# Mutating a nanobody against the archaeal sulfur reduction protein DsrE

DsrE target sequence: MTKLLYVIISGQEAEEKFDIALISAIRMVENKRVEKMKILFFGRSELLVARATGDRAEKIRKLIQLGVIDSACTMVAKNFNIEEELKVRGVPLEGYGTRLATLLDEGYVPLSF

Starting nanobody, numbered sequentially along the chain: EVQLVESGGGLVQAGGSLRLSCAASGRTFSIVRVGWFRQAPGKERTFVARIIFVNDSTYYADSVKGRFTISRDNAKNTVYLQMNSLKPEDTAIYYCAADVLGAGRGFWDYWGQGTQVTVSS

Predicted starting complex, target first:
Amino acid sequence: MTKLLYVIISGQEAEEKFDIALISAIRMVENKRVEKMKILFFGRSELLVARATGDRAEKIRKLIQLGVIDSACTMVAKNFNIEEELKVRGVPLEGYGTRLATLLDEGYVPLSF
Amino acid sequence: EVQLVESGGGLVQAGGSLRLSCAASGRTFSIVRVGWFRQAPGKERTFVARIIFVNDSTYYADSVKGRFTISRDNAKNTVYLQMNSLKPEDTAIYYCAADVLGAGRGFWDYWGQGTQVTVSS
Repeated sequence: MTKLLYVIISGQEAEEKFDIALISAIRMVENKRVEKMKILFFGRSELLVARATGDRAEKIRKLIQLGVIDSACTMVAKNFNIEEELKVRGVPLEGYGTRLATLLDEGYVPLSF
Repeated sequence: EVQLVESGGGLVQAGGSLRLSCAASGRTFSIVRVGWFRQAPGKERTFVARIIFVNDSTYYADSVKGRFTISRDNAKNTVYLQMNSLKPEDTAIYYCAADVLGAGRGFWDYWGQGTQVTVSS
């Protein structure tokens, strides 16, 4: 079974793509279609996470409970001034390149959204 | 539904310690995270600390880092805030709040009634 990595980049310009990635990740894990799942947020997607309400916030809470959110990029979060909000919400901040390389070395298959 | 009840507040001298408790009841197995907030008279409510239930990951506001510790006792459905080296500026009503799966409300779904902490100089 596959170790699956979602790299979620889509932000306000592609909210449906962002939301489908969240829905898909939940279903892949709950239906046991993958051995392991990880999510990296990178780019404008981090704004959607920091500002999430309603149904989107519910899906992010579910992903936190499933333990699959790896991190959001620290430098992007600083540039958008959302570092504190992501930390409070429970999204770790890390270097994107470092985490991506590490997860690929661990055998994760990447899909981008 | 989840109900939260804070306790452990009181009057303490600067430099002293208090431990606050946030007792949860109801559908407690659905709790994703619990946070502590505080509100000084005439001020807006501000974040203090939070704990993520799946892995006990903690995060603290800069103003309390190193002095306050958030923890939980899963067996008692209780989250604690240990407050050491208290300062007069820590004086506030302290609230706990919880995010719960399935609530659909956004961020911090349920709140307790608050407990007063007063730190005298």

All structures and mutation effects described here were computed, and none was confirmed by experiment.

## L101D

Binder L101, in CDR3, packed against R61, K62 and Q65 on a target helix. The L101D mutant was predicted to bind far more weakly than the starting design, which remained the running best. It could not be placed reliably on the target. Although two of these neighbors are basic, leucine probably suited their aliphatic stems better than a short, charged side chain did.

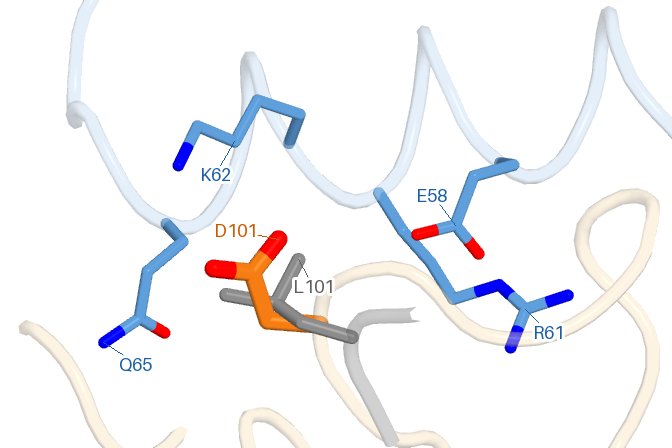
L101D overlaid on the earlier pose near target E58, R61, K62 and Q65, with the old side chain gray, the new one orange and target residues blue. Dashes in these pictures mark polar contacts in a single prediction; only those that persist from model to model count as bonds in the text.

## R33M

Binder R33, in CDR1, packed against target R89 and hydrogen-bonded to its backbone, while lying near the like charge of target R61. Predicted affinity improved greatly with R33M, which became the running best. Methionine kept the R89 packing without the hydrogen bond. Binder D99 stopped packing on target R61, and binder F107 on target V88. Removing a positive charge from between two target arginines likely outweighed these losses.

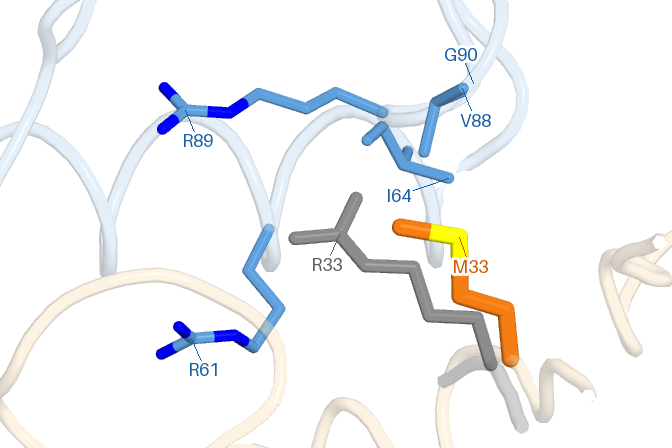
R33M with target R61, I64, V88, R89 and G90.

## R105S

Binder R105, in CDR3, formed a backbone-to-backbone hydrogen bond with G54 in a target loop. R105S left predicted binding about the same and was not retained. Serine made the same bond, which does not involve the side chain.

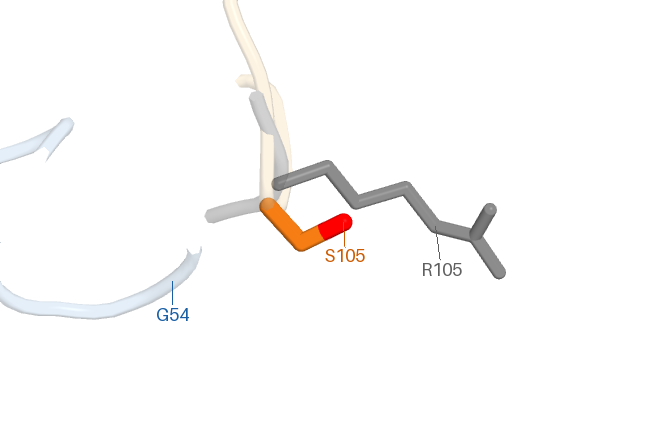
R105S beside target G54.

## W108Y

Binder W108, in CDR3, rested against target V88. With W108Y, the modelled complex seemed more tightly bound, making R33M/W108Y the running best. Tyrosine preserved the packing and added a hydrogen bond to the V88 backbone, a plausible source of the gain. Binder M33 also gained contact with target G90, and binder D99 packed on target R61 again. Binder Y59 lost its hydrogen bond to target E84 and its packing on E84 and V88.

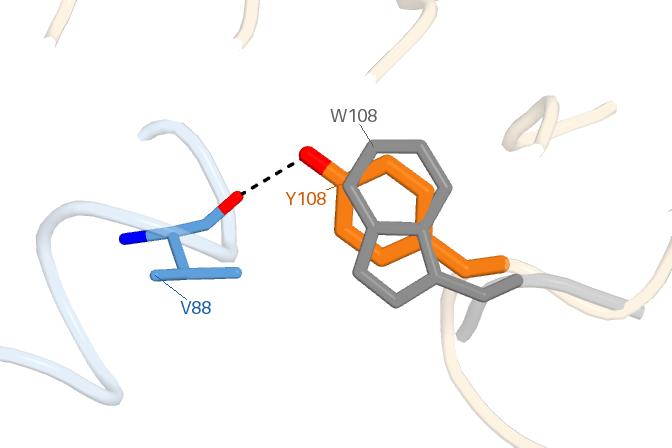
W108Y beside target V88.

## V32Y

In the running best, binder V32 of CDR1 nestled against target R61, I64 and Q65. The V32Y mutant was predicted to bind far more weakly and was discarded. No dependable binding arrangement emerged. The aromatic ring may have been too large for the space that valine filled against the helix.

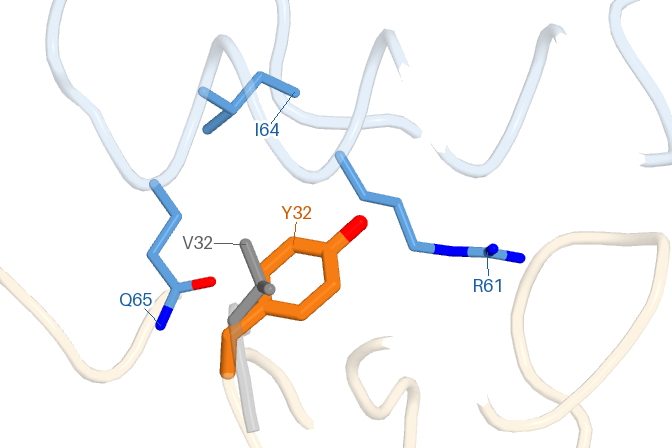
V32Y with target R61, I64 and Q65.

## I52Q

Binder I52, in CDR2, lay against target I64 and G90. Computed affinity declined with I52Q, so isoleucine stayed. Glutamine kept both contacts and added a hydrogen bond to the G90 backbone, while binder Y59 regained contact with target V88. The contacts alone did not explain the decline, although burying a polar amide beside I64 may have cost more than the bond returned.

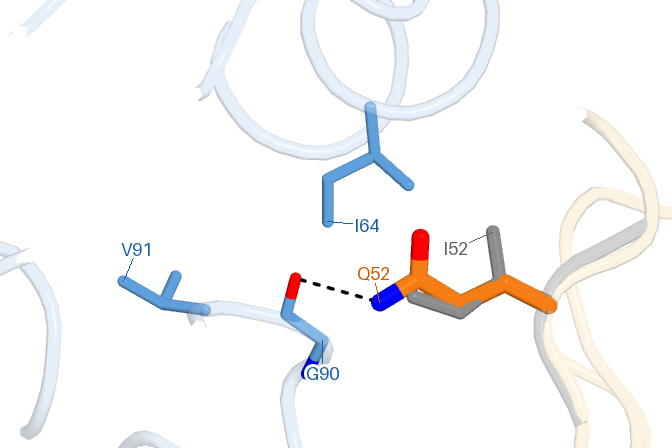
I52Q with target I64, G90 and V91.

## F107M

Binder F107, in CDR3, packed against target A57, I60 and R89. F107M greatly weakened predicted binding and was dropped. Methionine retained only the R89 contact. Binder V54 and L101 also lost their packing on target Q65, and binder R105 lost its backbone bond to target G54. A flexible hydrophobic chain apparently could not replace the broad, rigid ring, which may have helped seat the whole loop.

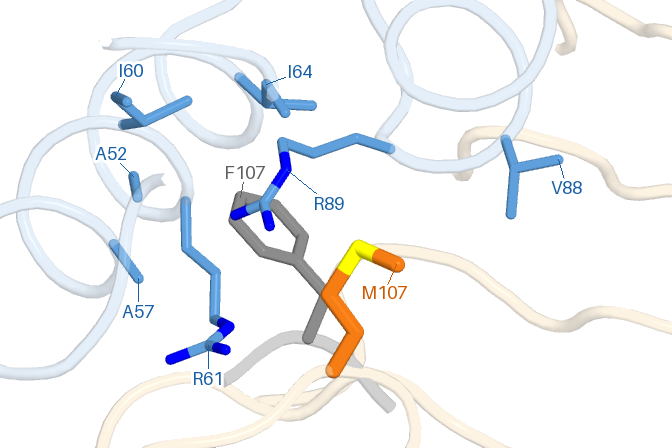
F107M with target A52, A57, I60, R61, I64, V88 and R89.

## V32N

V32N placed an amide of similar size where binder valine met target R61, I64 and Q65. The modelled complex seemed more loosely bound, and the running best was unchanged. Asparagine packed only on R61, suggesting that this position needed nonpolar character as well as compactness.

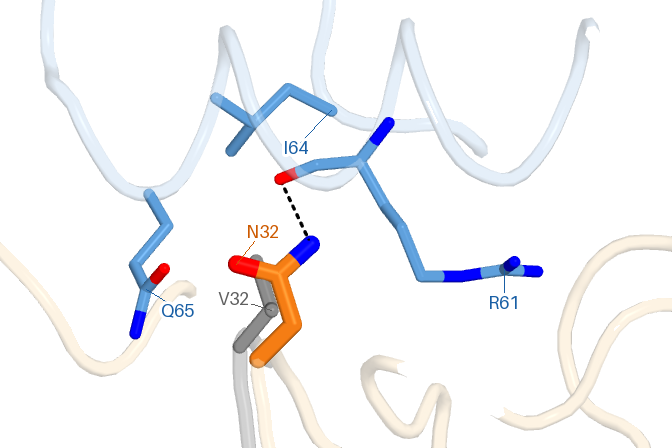
V32N with target R61, I64 and Q65.

## Y108H

Binder Y108 both packed on target V88 and hydrogen-bonded to its backbone. The Y108H mutant was predicted to bind more weakly than the running best and was set aside. Histidine kept the packing but lost the bond, probably because it lacked the reach of the tyrosine hydroxyl. Around target R61, binder F107 gained packing, V32 lost it, and D99 lost its salt bridge.

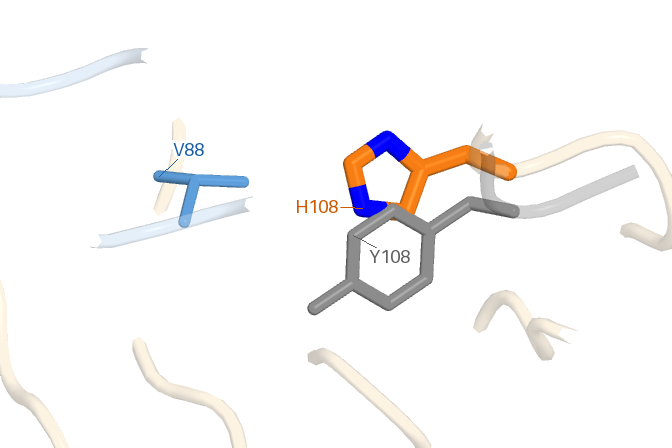
Y108H beside target V88.

## V32E

V32E introduced a negative charge where binder valine contacted target R61, I64 and Q65. Predicted affinity fell sharply, and valine was kept. Glutamate packed only on Q65 and formed no salt bridge with R61, although binder D109 gained one. Binder I52 lost contact with target I64, as did binder V54 and L101 with target Q65. As with tyrosine and asparagine, the likely cause was a poor match to a tight, nonpolar space.

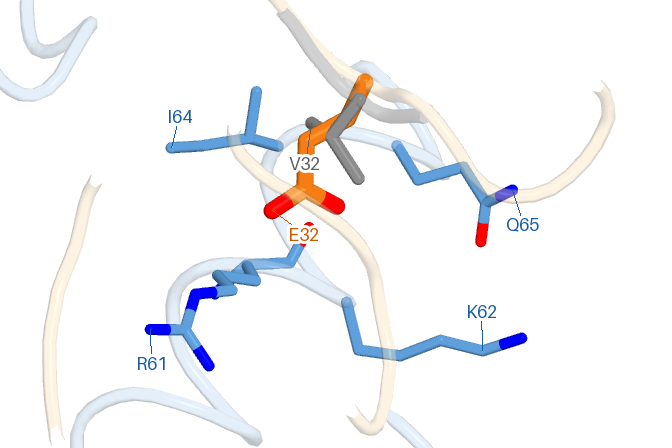
V32E with target R61, K62, I64 and Q65.

## F29I

Binder F29, in CDR1, only grazed target Q65. F29I had essentially no effect on predicted binding and was not carried forward. Isoleucine made the same marginal contact, consistent with a position at the edge of the interface.

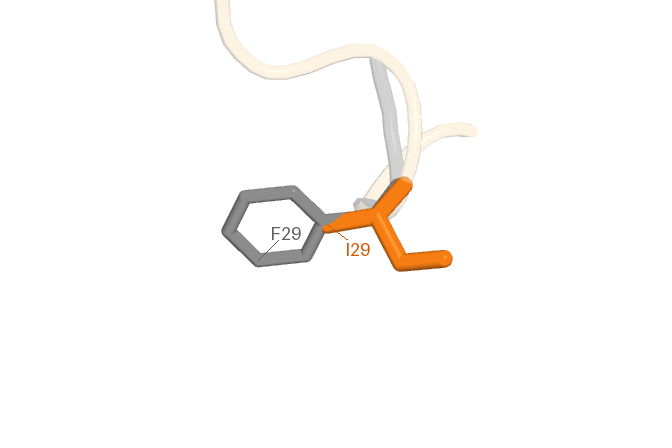
F29I, with no target residue near enough to be drawn.

## Y108V

Y108V removed the binder ring and hydroxyl that engaged target V88. The modelled complex seemed far more loosely bound, so tyrosine remained. Valine lost both interactions with V88 and merely brushed target R61. Binder V32 lost contact with target Q65, and binder M33 with target G90, while binder D109 gained a salt bridge to R61. The series suggested that a ring was needed to reach V88, with tyrosine adding a well-placed hydrogen bond donor.

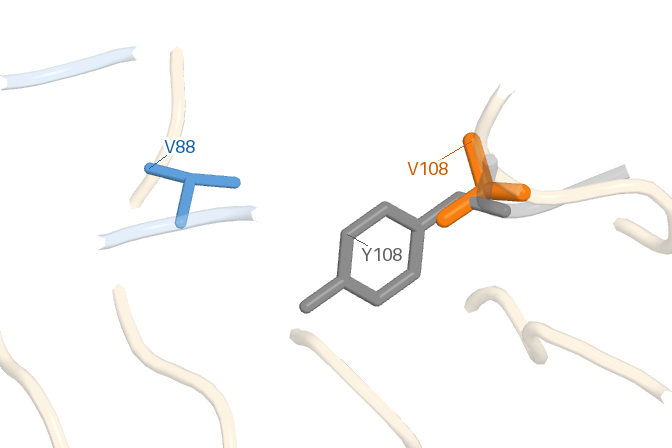
Y108V beside target V88.

## F107N

F107N put a small polar residue in place of the binder ring that contacted target A57, I60 and R89. The mutant was predicted to bind far more weakly than the running best and was rejected. The nanobody adopted a different pose, in which N107 hydrogen-bonded to the backbone of target M37. The shift suggested that the ring had anchored the original arrangement.

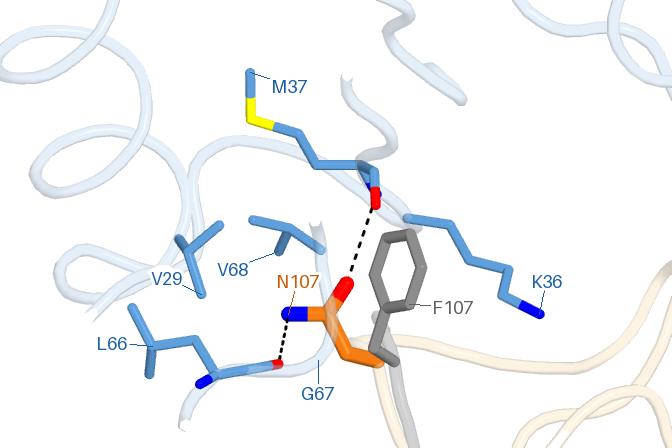
F107N, with the earlier binder overlaid on the mutant's pose, near target V29, K36, M37, L66, G67 and V68.

## G104W

Binder G104, in CDR3, made only glancing contact with target G54, E58 and R61. Computed affinity declined with G104W, and glycine was retained. Tryptophan skimmed the same residues and target D55 without packing firmly. These contacts did not account for the decline, but the loop may have depended on the backbone freedom of glycine.

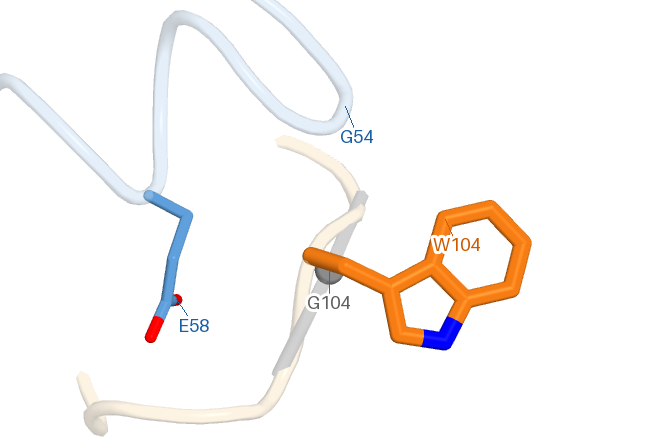
G104W with target G54 and E58.

## F107D

F107D placed a carboxylate where the binder ring met target A57, I60 and R89. It greatly weakened predicted binding and was not adopted. The resulting pose was too uncertain to interpret. Despite the nearby arginine, aspartate presumably shared the shortcoming of methionine and asparagine, offering no broad nonpolar face to A57 and I60.

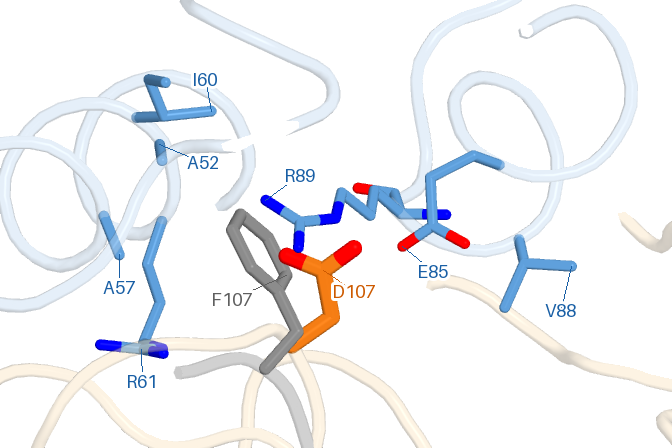
F107D overlaid on the earlier pose near target A52, A57, I60, R61, E85, V88 and R89.

## L101D in the R33M/W108Y background

Binder L101 still packed against target R61, K62 and Q65 in the running best. With L101D, the modelled complex again seemed far more loosely bound, and leucine was kept. This time aspartate formed a salt bridge with K62 and packed on Q65, but it lay near the like charge of target E58. Repulsion and reduced packing probably outweighed the new ion pair.

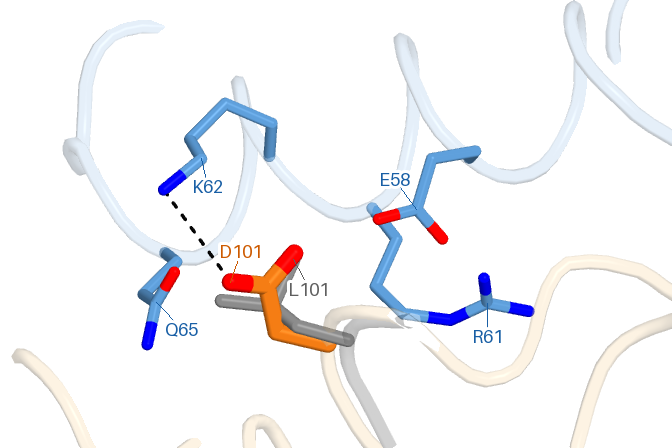
L101D with target E58, R61, K62 and Q65.

## The final design

The best design overall was R33M/W108Y. It had a confidently modelled interface and was predicted to bind far more tightly than the starting nanobody.

Final sequence: EVQLVESGGGLVQAGGSLRLSCAASGRTFSIVMVGWFRQAPGKERTFVARIIFVNDSTYYADSVKGRFTISRDNAKNTVYLQMNSLKPEDTAIYYCAADVLGAGRGFYDYWGQGTQVTVSS

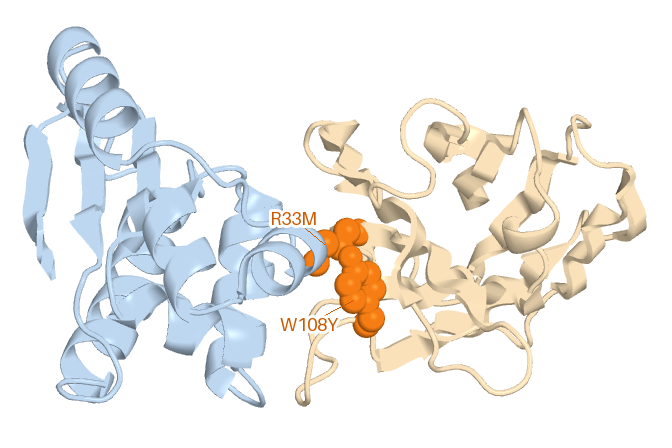
The final complex, with the target pale blue, the binder pale orange and the mutated side chains M33 and Y108 as orange spheres.

## What the predictions favored on DsrE

The predictions favored nonpolar packing along the target helix from A57 to Q65 and against V88, R89 and G90. The binder positions that carried this interface called for a compact hydrophobe at 32, isoleucine at 52, leucine at 101 and phenylalanine at 107. Neutral methionine was preferred to arginine at 33, and tyrosine at 108 supplied both a ring and a bond to the target V88 backbone. The binder D99 salt bridge to target R61 and several CDR3 backbone hydrogen bonds accompanied this core, although D99 was never mutated. Binder positions 29 and 105 each tolerated the one substitution tried.

The predictions disfavored a positive charge at binder position 33, bulky residues at 32 or 104, and loss of the rings at 107 or 108. They also argued against replacing the packed hydrophobes at 32, 52, 101 and 107 with polar or acidic residues, even where a hydrogen bond or salt bridge was on offer.